Researcher: The starting design is a 74-residue minibinder: MSIPELKAVRDKAISILKNLKDERKDLKEKIKKSGGADLERYRAEYAQAKRMYEGYQEILKALLAELAAAEAAA

Its target, a DUF3791 domain-containing protein from Fibrobacteraceae, is represented by this sequence: MTAAQSESLVSKIVEKNVQLLMNEFSLDLESAFAFIYKTKVFESLNAPDTGLRARSADYIYELVREEFLAKR

Modelled complex:
């Protein structure tokens, strides 16, 4: 997988998770996007060879959702 | 956020916009080739991608303004 393909995959996962947060918690786009890139999950998605990129966006969302609830 | 952090978030927003543009293009092709329930689903996905694209355009505009202000203050 090239660096460009990996970046596109991460961006798709982030986009889906933004939509899921907006729908579940009634957040506006700015709030959901700002939260996502501050999560440990997002940090791991950007790190090389974590394996998270092979997971479904829904699996990733379960992790993101847990961080959101822990801080709210 | 620091200037490097703002630049990273800006670049991520740009990448998302490119992906949404490509997604809309792909959905447009599927709409041409589909009927019934698949057509309705693709149309809904297209409308959603369009709304998200417009939202990220506003986010990018705000990020560019914030970055410019931060660079001017540095």

How does the binder sit?

Modeller: All structures and outcomes here come from computation, not from experiment. On the binder's first helix, Val9 rests against target Phe33 and Tyr37, while Lys12 forms a salt bridge with target Glu7 and a hydrogen bond to target Asn46. Binder Ser15 and Asn19 hydrogen-bond to target Ser11 and Ser8, respectively. Binder Ile16 touches target Ser11, and binder Leu20 and Glu23 lie by target Glu15.

On the binder's second helix, Met52 meets target Gln19, while Tyr56 and Ile59 cover target Leu29 and Phe33.

Researcher: Evaluate the binder mutation A8I: better, worse, or equivalent?

Modeller: A better binder, by prediction. Binder Ala8, on the first helix, has no lasting target contact, whereas isoleucine reaches target Phe42, which binder Lys12 now touches too. Covering that aromatic ring probably helps. A8I is carried forward.

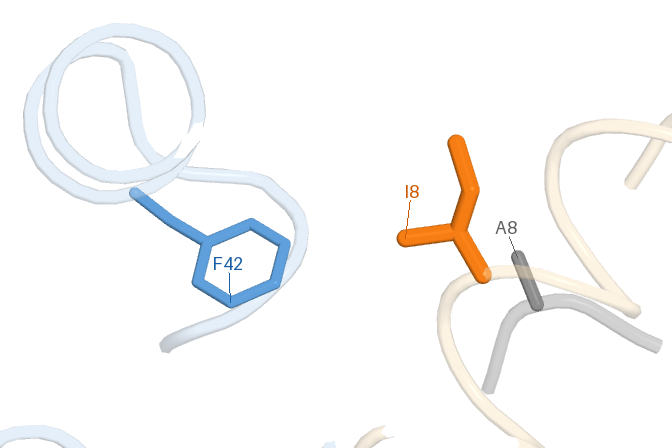
A8I is shown beside target Phe42, with the old side chain gray, the new one orange and target residues blue. Each close-up shows one of several predicted models, with close polar atoms joined by dashes; the text counts only contacts that most of the models share.

Researcher: Should M52L with A62K be considered a downgrade from the best design so far?

Modeller: No, a large predicted upgrade, and both are kept. On the second helix, binder Leu52 touches target Gln19, where Met52 in the preceding model touches target Met22. Binder Lys62 makes a salt bridge to target Glu30 that alanine cannot. Target Glu15 also trades contact with binder Leu20 for Tyr56. This trial alone cannot divide the credit.

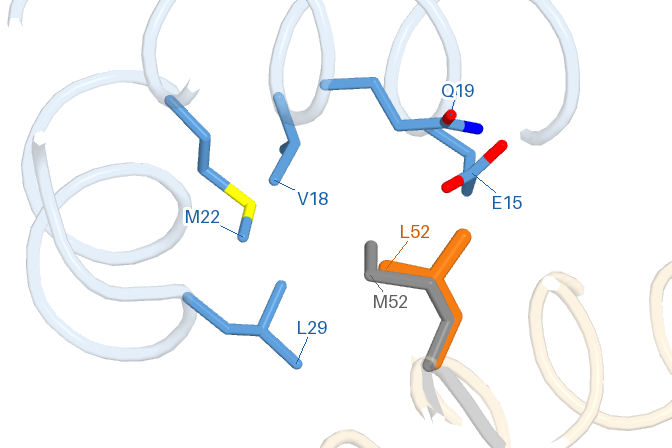
M52L is shown with target Glu15, Val18, Gln19, Met22 and Leu29.

Researcher: Determine whether binding rises after K62N.

Modeller: No, predicted binding falls. The shorter, neutral asparagine only grazes target Glu30, and the salt bridge disappears. That suggests the charge pair contributes in this design, so binder Lys62 stays.

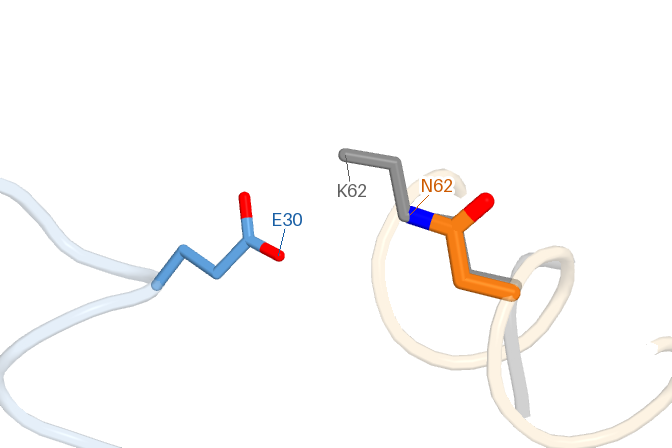
K62N is shown beside target Glu30.

Researcher: Could S15H give the binder a tighter hold?

Modeller: No, a looser hold is predicted. Binder Ser15 touches target Glu7 and hydrogen-bonds to target Ser11. Histidine keeps the Glu7 contact but moves its hydrogen bond there too. The small hydroxyl's link to Ser11 seems the better fit, and serine remains.

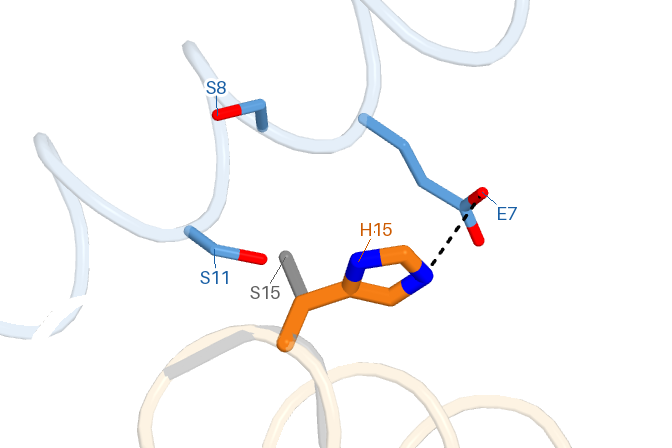
S15H is shown with target Glu7, Ser8 and Ser11.

Researcher: In the model, does Y56I tighten or loosen the complex?

Modeller: It greatly loosens the modelled complex. Binder Tyr56 spans target Glu15, Leu29 and Phe33, while isoleucine reaches only the last two. First-helix contacts also shift, leaving binder Glu23 near the like-charged target Glu15. Tyrosine's reach apparently matters, and it stays.

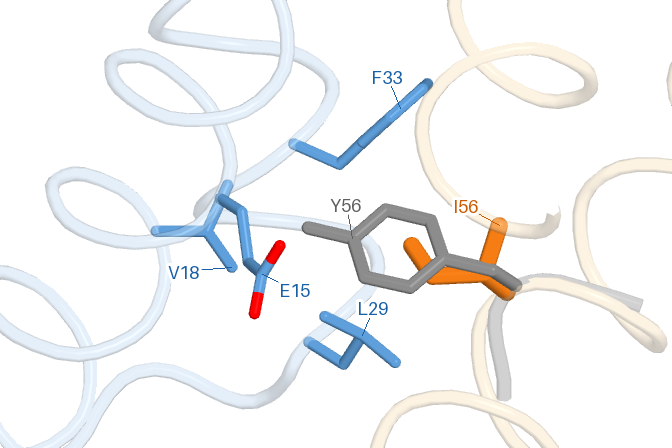
Y56I is shown with target Glu15, Val18, Leu29 and Phe33.

Researcher: Does N19D make a better binder, a worse one, or an equivalent?

Modeller: A worse one, as computed, so it is dropped. Binder Asn19 hydrogen-bonds to both the backbone and side chain of target Ser8. Aspartate still touches target Lys12 but loses both bonds, plausibly because it lacks the amide's hydrogen-bond donor. Binder Ser15 also loses contact with target Glu7.

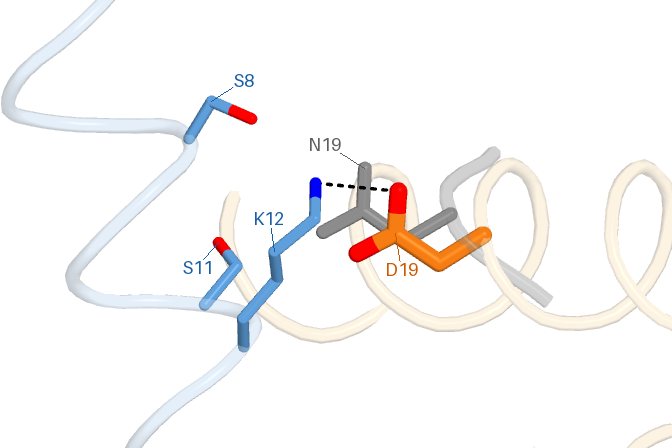
N19D is shown with target Ser8, Ser11 and Lys12.

Researcher: Is Y56E a downgrade from the best design so far?

Modeller: Yes, a large predicted downgrade. The model cannot place this binder reliably, so there are no new contacts to read. A likely cause is exchanging a ring that covers target Leu29 and Phe33 for a negative charge beside target Glu15.

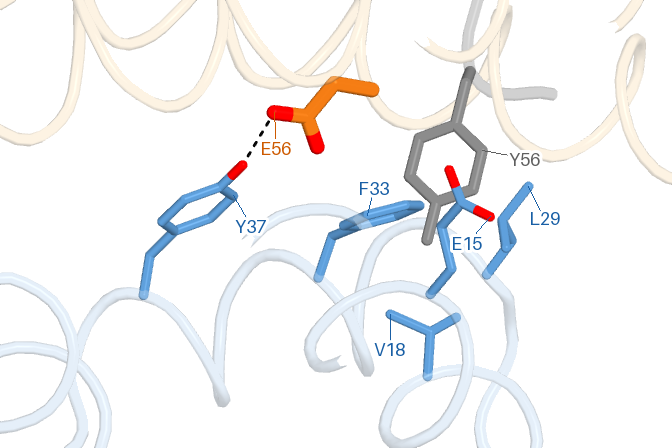
Y56E is shown with target Glu15, Val18, Leu29, Phe33 and Tyr37.

Researcher: Does binding rise after L27I together with Y56E?

Modeller: No, predicted binding falls steeply, and the binder's placement is uncertain. Binder Leu27, on the first helix, has no persistent target contact beforehand. Losing binder Tyr56 to glutamate is already very costly alone, so the effect of L27I is unclear. Neither is kept.

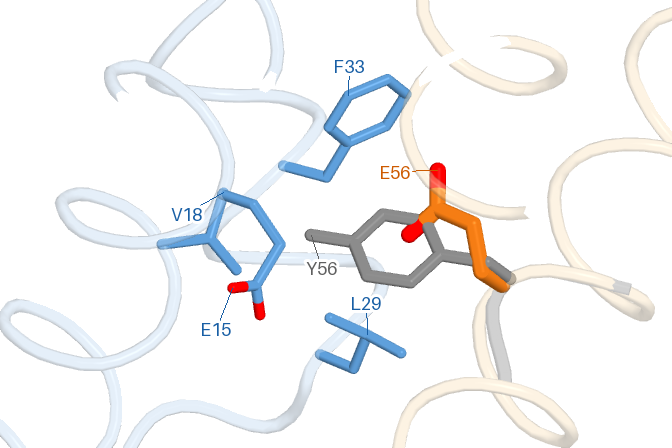
Y56E is shown with target Glu15, Val18, Leu29 and Phe33, the variant overlaid on the earlier design's pose.

Researcher: Could Y56H give a tighter hold on the target?

Modeller: No, the predicted hold is far looser, with no dependable bound arrangement. Histidine is aromatic but smaller and more polar than tyrosine, so it may cover target Leu29 and Phe33 poorly. The binder keeps Tyr56.

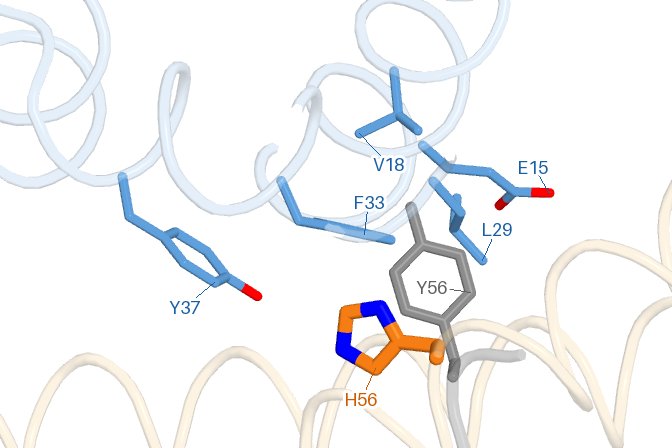
Y56H is shown with target Glu15, Val18, Leu29, Phe33 and Tyr37.

Researcher: Do D11R and I59L together tighten or loosen the modelled complex?

Modeller: They loosen it greatly in the model, and both are dropped. On the first helix, binder Arg11 lies against target Glu7, which Asp11 only brushes. Binder Ile59 contacts target Leu29, Glu30 and Phe33, but leucine retains only Phe33. Its different branching may spoil the fit, though neither mutation is tested alone.

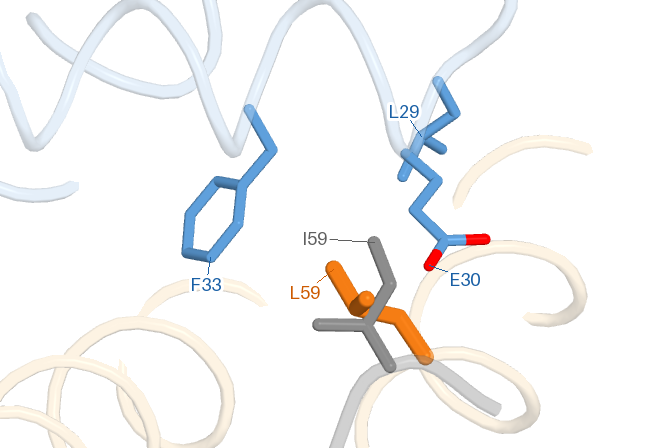
I59L is shown with target Leu29, Glu30 and Phe33.

Researcher: Evaluate I16R with N19D: better, worse, or equivalent?

Modeller: Far worse by prediction, with no trustworthy placement, so neither stays. Binder Ile16 sits against target Ser11 and Glu15, where a long, charged arginine may be hard to accommodate. N19D alone already costs the hydrogen bonds to target Ser8, and the arginine may compound that loss.

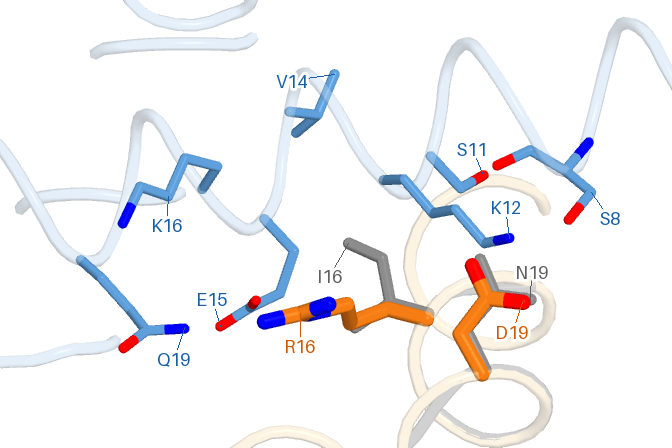
I16R and N19D are shown near target Ser8, Ser11, Lys12 and Glu15, the variant overlaid on the earlier design's pose.

Researcher: Should A13S with Y56E count as a downgrade?

Modeller: Yes, a large predicted downgrade, again without a reliable bound structure. Binder Ala13, on the first helix, only skims target Phe33. Y56E could account for the result by itself, and serine does not rescue it. Both are set aside.

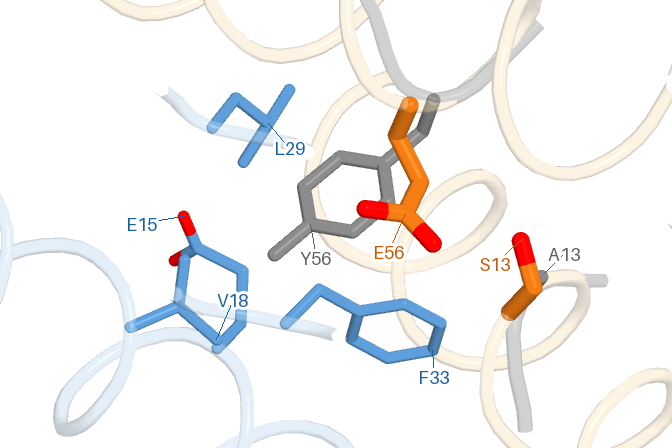
Y56E and A13S are shown with target Glu15, Val18, Leu29 and Phe33, the variant overlaid on the earlier design's pose.

Researcher: Determine whether binding rises after K12L.

Modeller: Yes, predicted binding rises. Binder Lys12 touches target Val10, Ser11 and Phe42, with polar links to target Glu7 and Asn46. Leucine gives up those links and nestles against target Ser11, Val14, Phe33 and Phe42. This largely hydrophobic patch probably prefers a nonpolar side chain to a charge that must shed water.

Binder Ile16 also gains target Phe33, and binder Asn19 bonds to target Ser11, although binder Asp11 now sits near the like-charged target Glu7. K12L is carried forward.

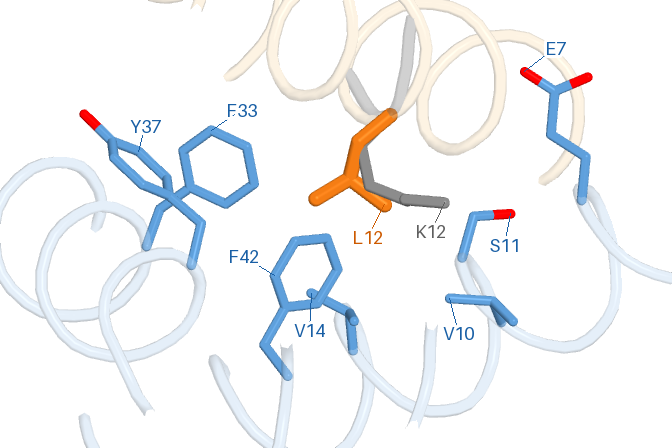
K12L is shown among target Glu7, Ser11, Val14, Phe33 and Phe42.

Researcher: With binder Leu12 in place, could K62N give a tighter hold?

Modeller: No, the predicted hold stays similar. The salt bridge to target Glu30 is lost again, and asparagine makes no stable contact instead. The contacts do not explain why the loss is tolerated here. Binder Lys62 is retained.

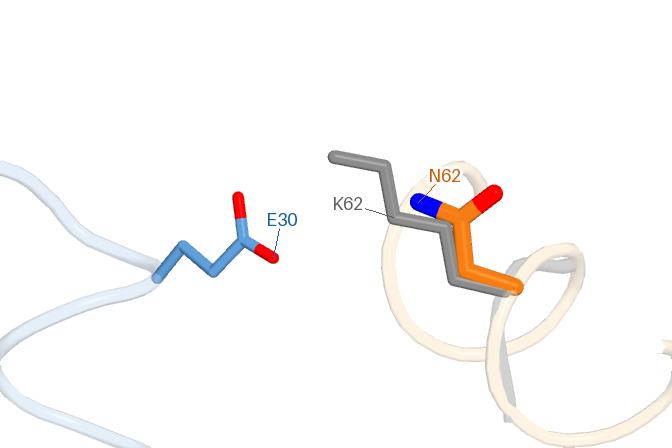
K62N is shown beside target Glu30.

Researcher: In the model, does V9S tighten or loosen the complex?

Modeller: It loosens the modelled complex. Binder Val9 touches target Phe33 and Tyr37, whereas serine keeps only Tyr37. A small polar group presumably covers these rings less well, so valine stays.

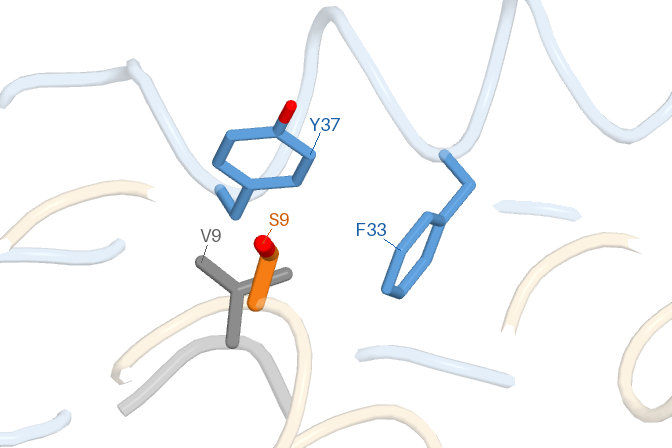
V9S is shown with target Phe33 and Tyr37.

Researcher: Evaluate L12H: better binder, worse binder, or equivalent?

Modeller: A worse binder, by prediction. Histidine hydrogen-bonds to target Ser11 and Asn46 and touches target Glu7, Val10, Tyr37 and Phe42, but loses leucine's contacts with target Val14 and Phe33. Binder Asn19 also loses its bond to target Ser11. The new polar links apparently cannot repay those losses, and leucine stays.

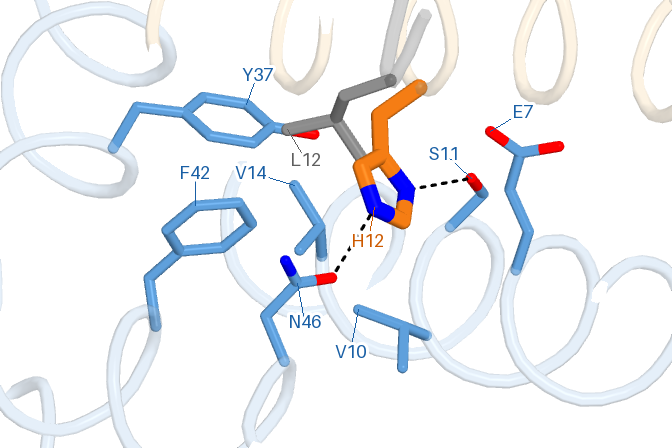
L12H is shown among target Ser11, Val14, Tyr37, Phe42 and Asn46.

Researcher: Is S15T with Y56L a downgrade from the best design so far?

Modeller: Yes, a predicted downgrade, so neither is kept. Binder Thr15 touches target Ser11 without serine's hydrogen bond, and binder Leu56 keeps target Phe33 but loses Glu15 and Leu29. Among other shifts, binder Asn19 loses its bond to the backbone of target Ser8. Either mutation could contribute.

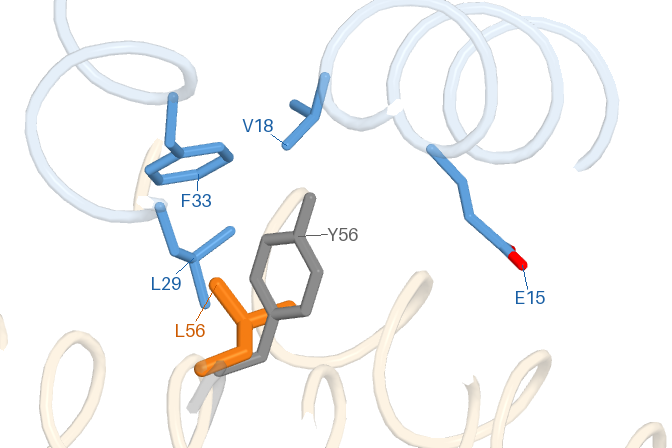
Y56L is shown with target Glu15, Val18, Leu29 and Phe33.

Researcher: Does binding rise after L12W?

Modeller: No, predicted binding falls sharply. Compared with leucine, tryptophan adds target Val10, Tyr37 and Asn46 and loses Ser11. However, binder Ile8 loses target Phe42, binder Ile16 loses target Phe33, and binder Asn19 loses the backbone of target Ser8. The bulky ring seems to lift its neighbours away, and it is not kept.

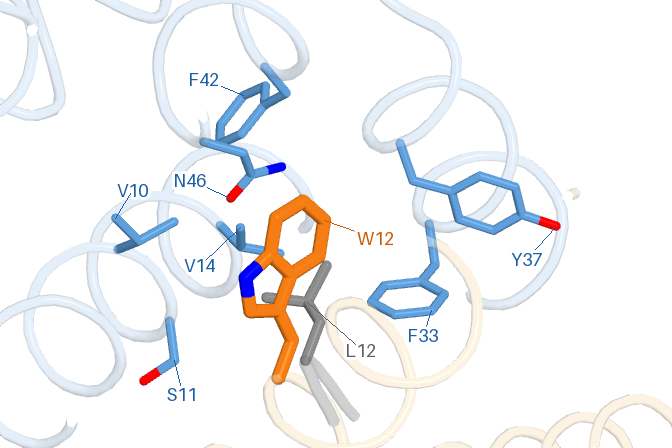
L12W is shown among target Val10, Val14, Phe33, Tyr37, Phe42 and Asn46.

Researcher: Which design ranks best overall?

Modeller: The one carrying A8I, K12L, M52L and A62K. It is predicted to bind far better than the start, with a confidently modelled interface: MSIPELKIVRDLAISILKNLKDERKDLKEKIKKSGGADLERYRAEYAQAKRLYEGYQEILKKLLAELAAAEAAA

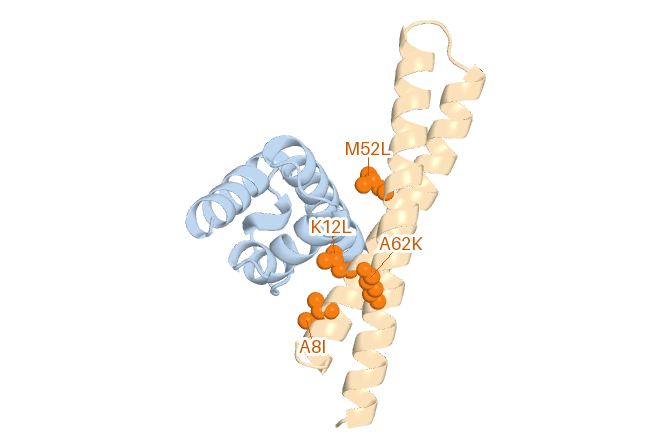
The whole final complex is shown with the target pale blue, the binder pale orange and side chains that differ from the start as orange spheres.

Researcher: What does this target want from a binder?

Modeller: The predictions favor aliphatic side chains on the binder's first helix, with Ile8, Val9, Leu12 and Ile16 covering the patch formed by target Val14, Phe33, Tyr37 and Phe42. At binder position 12, leucine outranks lysine, histidine and the bulkier tryptophan. Alongside, they favor small, neutral hydrogen-bonding groups, binder Ser15 and Asn19, facing target Ser11 and Ser8.

On the binder's second helix, they favor Tyr56 across target Glu15, Leu29 and Phe33. Binder Ile59 and Leu52 belong to the best design, though their evidence comes from paired mutations. Binder Lys62, opposite target Glu30, helps in one design and is dispensable in another.

In the binder, the predictions argue against shrinking or charging position 56, or placing serine at 9, histidine at 15 or aspartate at 19. They also disfavor extra contacts or hydrogen bonds that come at the expense of the surrounding hydrophobic fit.